Designing an antibody Fv against a Vibrio DUF3316 domain-containing protein

The target was a DUF3316 domain-containing protein from Vibrio: MKRIITLAATLAFTSASFASSSWVQIDREADLNVGVFTTQEQAQSAAEEFASSLNTMSNQELKAALPTNQHHFVRNVRLGDSNVLIEQIESGKYQASLHQDYAFTAFERD

The starting Fv, with heavy (H:) and light (L:) chains each numbered sequentially, was: VH: QVQLVQSGAEVKKPGASVKVSCKAFGYNFKTKYMHWVRQAPGQGLEWVGWILILMGKTKYAQKFQGRVTMTRDTSISTAYMELSRLRSDDTAVYYCARIIEDDYYSAFDVWGQGTMVTVSS VL: DIQMTQSPSSVSASVGDRVTIACRASQDIFNYLNWYQQRPGKAPQLLIYAADTLYSGVPSRFSGSGSGTDFTLTINSLQPEDFATYYCQQDLDTPFTFGGGTKLEIK

A model of the two together, with the target as the first chain:
Amino acid sequence: MKRIITLAATLAFTSASFASSSWVQIDREADLNVGVFTTQEQAQSAAEEFASSLNTMSNQELKAALPTNQHHFVRNVRLGDSNVLIEQIESGKYQASLHQDYAFTAFERD
Amino acid sequence: QVQLVQSGAEVKKPGASVKVSCKAFGYNFKTKYMHWVRQAPGQGLEWVGWILILMGKTKYAQKFQGRVTMTRDTSISTAYMELSRLRSDDTAVYYCARIIEDDYYSAFDVWGQGTMVTVSS
Amino acid sequence: DIQMTQSPSSVSASVGDRVTIACRASQDIFNYLNWYQQRPGKAPQLLIYAADTLYSGVPSRFSGSGSGTDFTLTINSLQPEDFATYYCQQDLDTPFTFGGGTKLEIK
């Protein structure tokens, strides 16, 4: 059984009342692939270590680790809640993923 | 304490490949980029690319796209840069470098000692 | 790509002199400008980042200024160990690009 957590989009950039260029906050979520492991315990432990590693990254590394597609001059990347997802894909194979909430500031031009 | 130690000098013929290693000490290797910068003899500095260690993501300068591969082995805190189809103008010192701990800036605060790669027939 | 132009390409100076080195970006890079010193046979060493922020352990005779497209490195009282090549570098956007270098020589 697969669990799929989809990327959520923000609406901060479509209003006609907004300035044609400005710094805006964008809220996102993503599923980060951690890996495939032979036990559920190994998968859980690896995902928790992966989450811990993200929390120690500086903003410059977080910009590459997290999807910021189609945005220019991304900065102020902030991590929100994370949830470990473990899925048994077959006997002896457990997929580990991290569902990560995050936000960043981007410079938007119409 | 924080240092980057690179593999030794290499002499290669045109068309060959070279793989340079960079071992990290004294910091959390797993959560950082590793950048690679080269310097041809008597010339300036040229950025080659980066690898984000945790995820293995890479970005390369366009002129190296298709010829450079950056990898890592987190178990031994080592990053690698492989350059294939070598030409004489690839002769250079190759440096690994890490960026400062900062929210906004990517200055290179620690450099490896450099690895001379000489490509000659 | 953002081009970085350094001038002069070389400078002859005496111990105790004040030396300035210029760096110009082909577009606005705000304050995303770093300065490095490279002694012969050695790796570059960070002097200044964010245009004007002195890196830890760097002598206070080094200073940086500028924003936008025009930047300056100043050495206020040249010492014998300062004879080296100096590079500016932008870190606003990849590829991170360097100036052509300024070689500082003893007069």

All structures and outcomes here came from comparing computer-predicted complexes, and none was measured.

Step 1 made the replacement H:E101D in CDR-H3, and predicted affinity was essentially unchanged. The glutamate had only grazed target S58, and the shorter aspartate did the same with the same negative charge. Side-chain length seemed to matter little at so light a contact. The starting design remained the baseline.

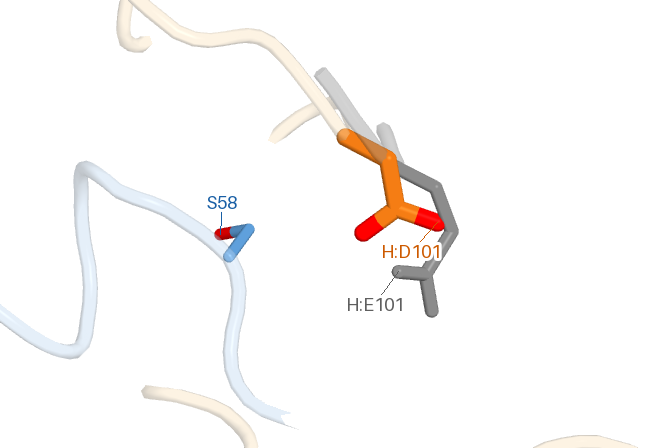
H:E101D beside target S58, with the old side chain in gray, the new one in orange and the target in blue. Here and below, any dashes link polar atoms that lie close in one sampled model; a bond that most other predictions lack is treated as absent in the text.

Step 2, H:K30S in CDR-H1, made the design far less likely to bind, by the model. The lysine had formed a salt bridge with target E49, whereas the serine variant could not be placed reliably on the target. Serine is short and uncharged, so loss of the ion pair was a plausible cause.

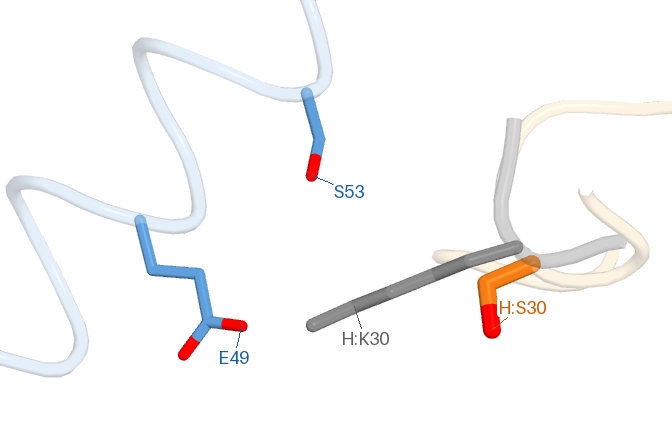
H:K30S, shown with target E49 and S53.

In step 3, H:T31H changed the next residue of that loop, and predicted affinity fell sharply. The threonine had rested against S53 in a target helix. No trustworthy binding arrangement emerged with histidine, whose ring may have been too large for the space that threonine occupied.

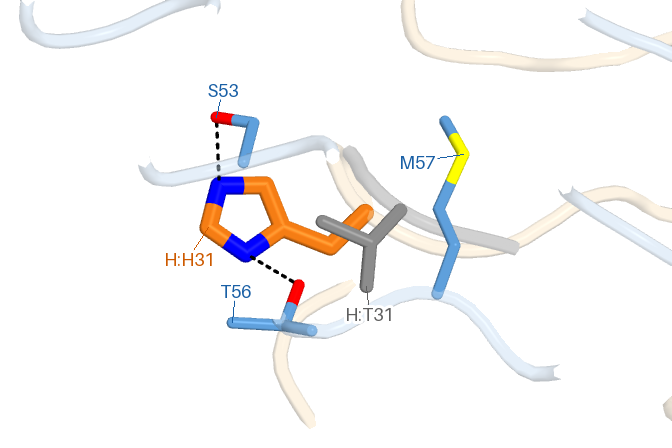
H:T31H with target S53, T56 and M57.

Step 4 introduced H:S106G in CDR-H3, giving a design about as likely to bind as the baseline, by the model. Serine had hydrogen-bonded to target Q60, which glycine hardly reached. Elsewhere, H:I99 gained packing against target E61, L:F30 against target W23 and L:D93 against target F73. These gains may have offset the missing bond, but the replacement was not kept.

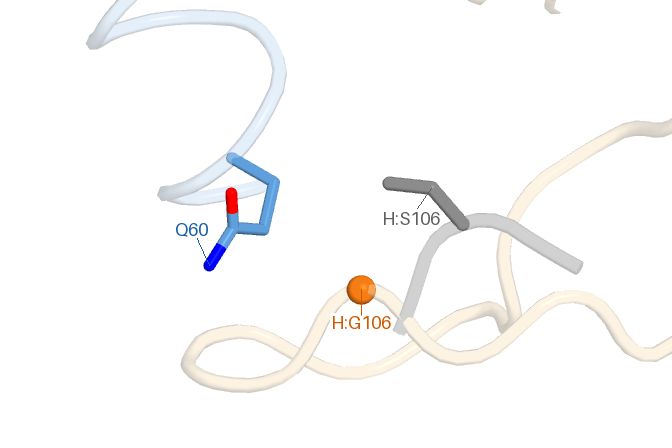
H:S106G next to target Q60.

With H:L52M in CDR-H2, step 5 produced what was expected to be a much weaker binder. The leucine had lain against E61, A64 and A65 along a target helix, and the methionine variant had no dependable predicted position. Both side chains are hydrophobic, which suggested that the branched shape of leucine mattered as well as its nonpolar character.

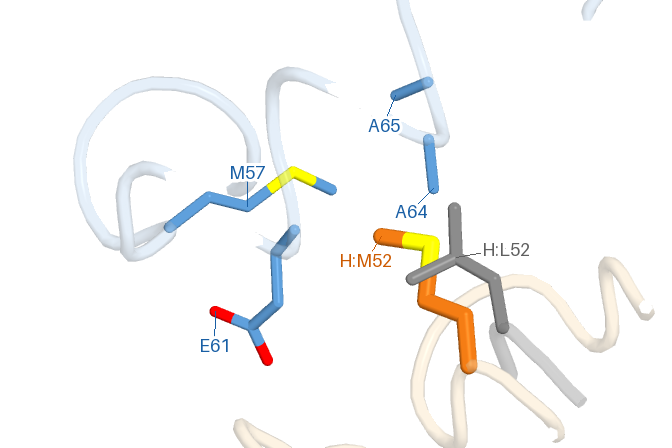
H:L52M among target M57, E61, A64 and A65.

Step 6 tried H:T31K in CDR-H1, and predicted affinity dropped steeply. The contact between threonine and target S53 gave way to a complex too uncertain to interpret. Lysine is flexible where the histidine ring is rigid, but both are larger than threonine, pointing to limited room at this position.

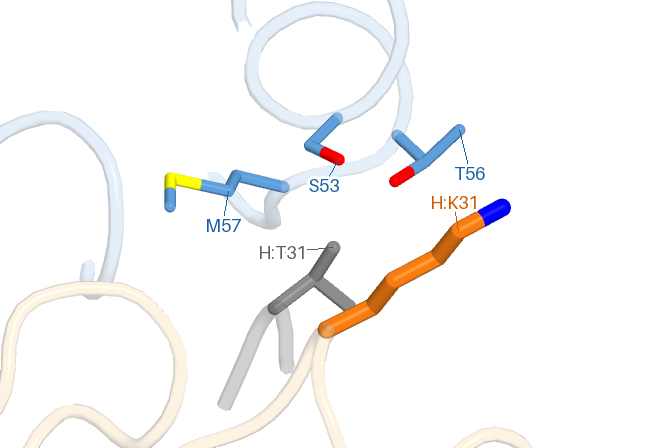
H:T31K, shown with target S53, T56 and M57.

Step 7 made H:M55I in CDR-H2, and predicted affinity rose. Methionine had packed against target F50 and A65, and isoleucine touched the same residues, so the contacts alone did not explain the gain. One possibility was that a branched, less flexible side chain gave up less freedom on settling into this hydrophobic patch. The design carrying H:M55I became the baseline.

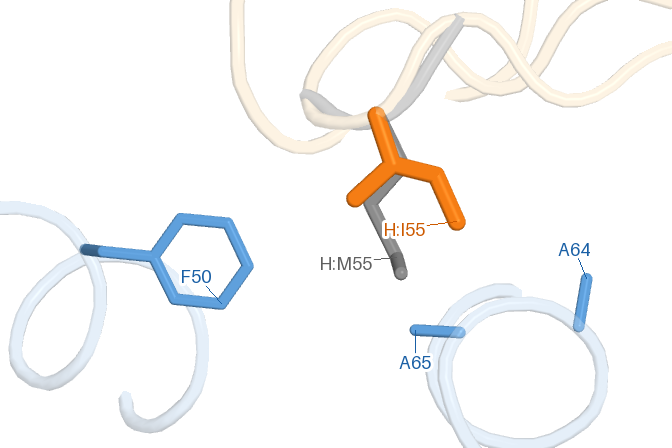
H:M55I with target F50, A64 and A65.

In step 8, H:D103Y in CDR-H3 left the design much less likely to bind, by the model. The aspartate had sat against target N59, while the tyrosine variant yielded no convincing complex. The replacement removed a charge and added a large ring at once, and either could have been responsible.

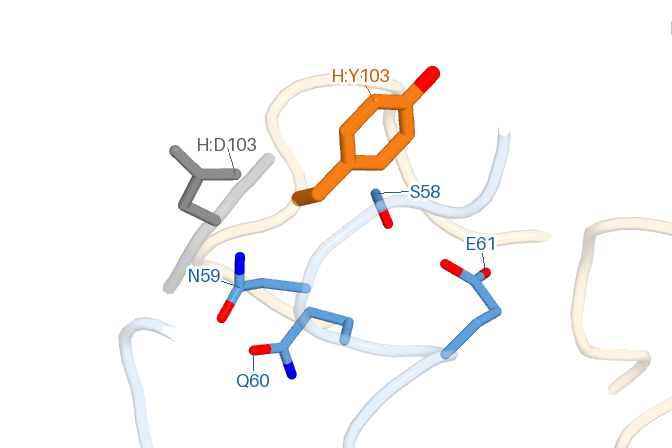
H:D103Y laid onto the earlier design's pose, with target S58, N59, Q60 and E61.

Step 9, H:K30Y in CDR-H1, was expected to give a weaker binder. Tyrosine leaned on target S53 in place of the lysine's salt bridge to target E49. The new packing apparently did not repay that loss. Together with the serine result, this suggested that the position needed a positive charge within reach of the target glutamate.

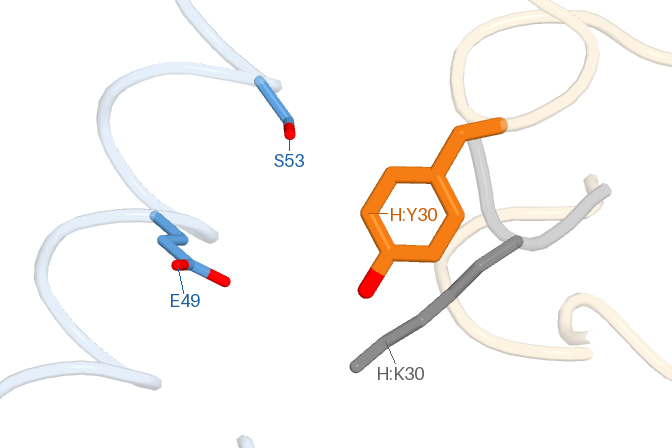
H:K30Y beside target E49 and S53.

Step 10 placed H:T31R in CDR-H1, and the fall in predicted affinity was large. In this baseline the threonine touched both S53 and M57 of the target; with arginine, the model could not settle on how the proteins met. Histidine, lysine and arginine all fitted the idea of a cramped site. All can also carry positive charge, however, so size was not cleanly separated from chemistry.

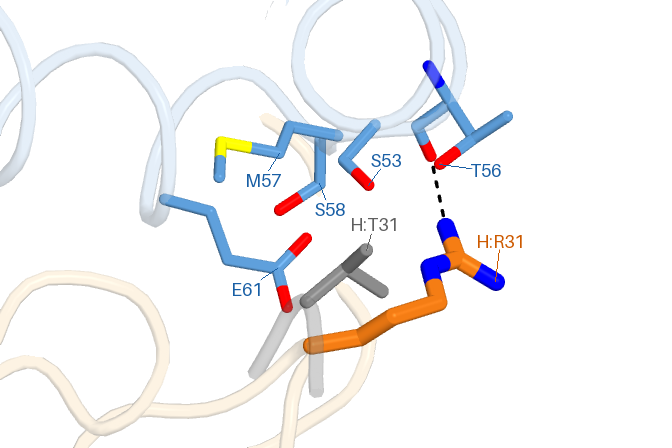
H:T31R among target S53, T56, M57, S58 and E61.

After H:L54F in CDR-H2, the design of step 11 was expected to be a far weaker binder. Phenylalanine met target F50, S53 and M57, just as leucine had. H:T31 lost its contact with target S53, while H:K32 gained packing on target E61, H:Y33 a backbone hydrogen bond to that same residue, and H:Y104 packing on target N76. These changes did not readily account for so large a drop, although the broad, flat ring may have fitted the patch poorly and nudged the neighboring loop.

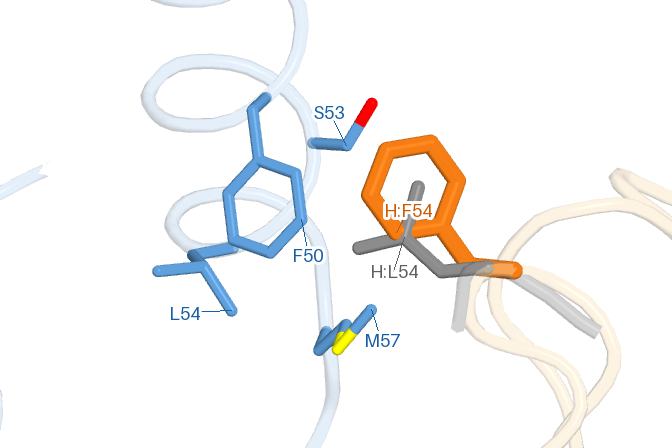
H:L54F with the target's F50, S53, L54 and M57.

Step 12 brought H:Y33L into CDR-H1 and made the design more likely to bind, by the model. Tyrosine had hydrogen-bonded to the backbone of target Q60 and packed against target Q60, E61 and A64. Leucine gave up that bond and the alanine contact, kept the remaining packing, and made a backbone hydrogen bond to target E61, as tyrosine had in the starting design.

Around it, H:K32 gained packing on target E61, H:E101 came to rest on target S58, and H:D103 formed a hydrogen bond with target N76 through both backbones, though H:T31 lost touch with target M57. A smaller hydrophobic residue may have let the surrounding loops seat more closely. H:Y33L joined H:M55I in the baseline.

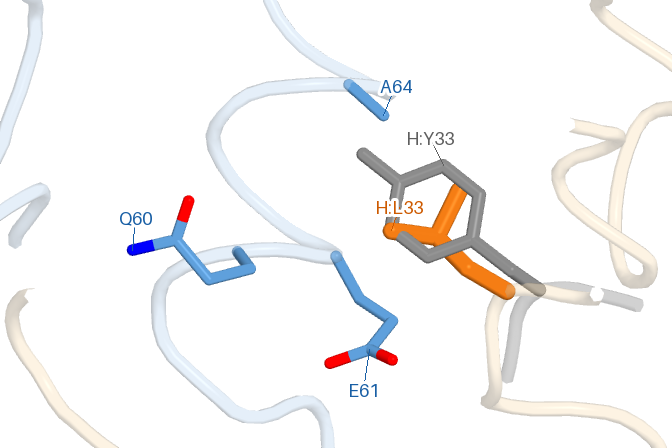
H:Y33L, shown with target Q60, E61 and A64.

Step 13 changed the same position with H:L33K, and predicted affinity fell a long way. Leucine had packed against target Q60 and E61, but the placement of the lysine variant was unreliable. A nearby glutamate might seem to invite a positive charge, yet burying lysine strips away its water, and that cost may have outweighed any attraction.

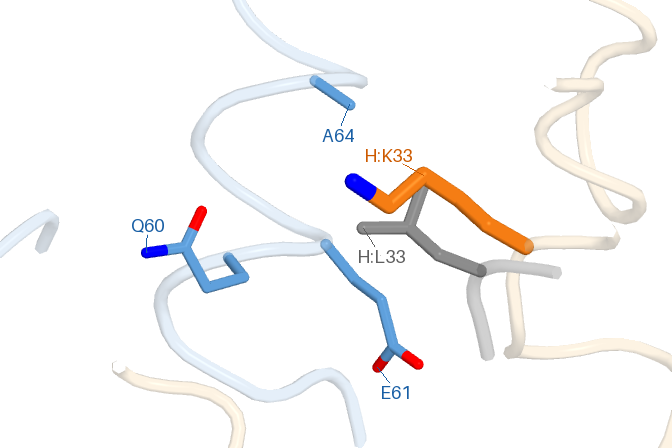
H:L33K beside target Q60, E61 and A64.

Step 14, H:N28Q in CDR-H1, left predicted affinity about level. Asparagine had only brushed target T56, and the longer glutamine made no consistent contact. The position appeared to lie at the rim of the interface, and the baseline kept its asparagine.

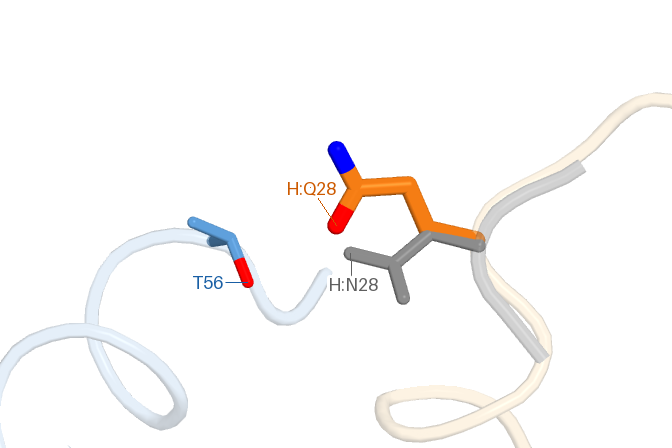
H:N28Q near target T56.

Step 15 tested H:L33Q in CDR-H1, which was expected to make a much weaker binder. Glutamine kept the packing and backbone hydrogen bond with target E61, added hydrogen bonds to that residue and to the backbone of target Q60, and packed on target A64 instead of Q60. Elsewhere, H:T31 picked up target M57 and L:F30 picked up target F73. Packing was lost, however, between H:L52 and target E61, H:I99 and target Q60, and H:E101 and target S58. Interface hydrogen bonds largely replace bonds to water, so the new ones probably could not compensate for the disturbed packing. Leucine was retained.

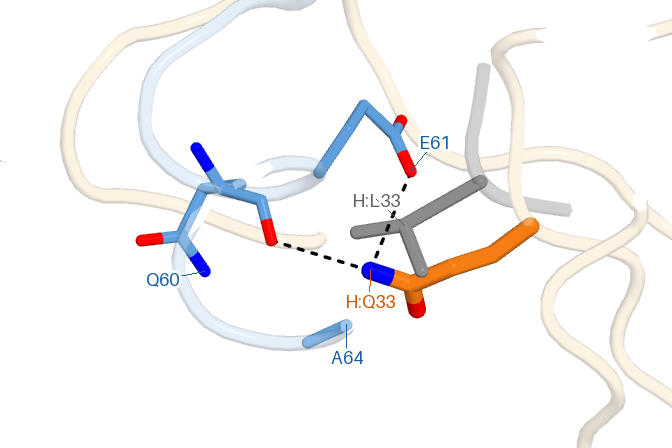
H:L33Q with target Q60, E61 and A64.

The best design overall was that of step 12, carrying H:Y33L/H:M55I. It was expected to be a far stronger binder than the starting Fv, although its interface was predicted with only moderate confidence.

Its sequence was: VH: QVQLVQSGAEVKKPGASVKVSCKAFGYNFKTKLMHWVRQAPGQGLEWVGWILILIGKTKYAQKFQGRVTMTRDTSISTAYMELSRLRSDDTAVYYCARIIEDDYYSAFDVWGQGTMVTVSS VL: DIQMTQSPSSVSASVGDRVTIACRASQDIFNYLNWYQQRPGKAPQLLIYAADTLYSGVPSRFSGSGSGTDFTLTINSLQPEDFATYYCQQDLDTPFTFGGGTKLEIK

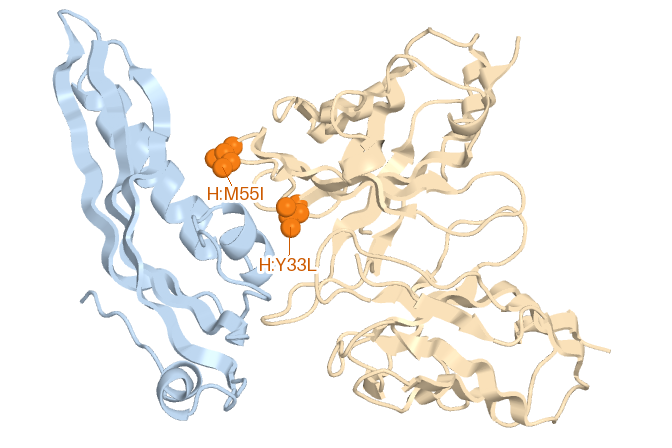
The whole final complex, with the target in pale blue, the binder in pale orange and the side chains changed by H:Y33L/H:M55I as orange spheres.

For this target, the predictions favored branched aliphatic side chains over the largely helical surface formed by target F50, S53, M57, Q60, E61, A64 and A65. That meant leucine at H:33, H:52 and H:54 and isoleucine at H:55. Beside this core, they favored a small residue at H:31, where threonine met target S53, a positive one at H:30 to pair with target E49, and aspartate over tyrosine at H:103.

Other contacts supported the final model but were never tested by replacement. H:K32 formed a salt bridge with target E61, H:W50 and H:K57 engaged target A64, H:I99 and H:Y104 met target Q60, and the light chain reached target W23, F73, R75 and F107. The modest changes tried at H:28, H:101 and H:106 made little predicted difference.

The predictions argued against removing the charge at H:30, putting large basic residues at H:31, and exchanging the core leucines for the flexible, aromatic or polar side chains tried there. At H:33 in particular, they favored a compact nonpolar fit over additional hydrogen bonds.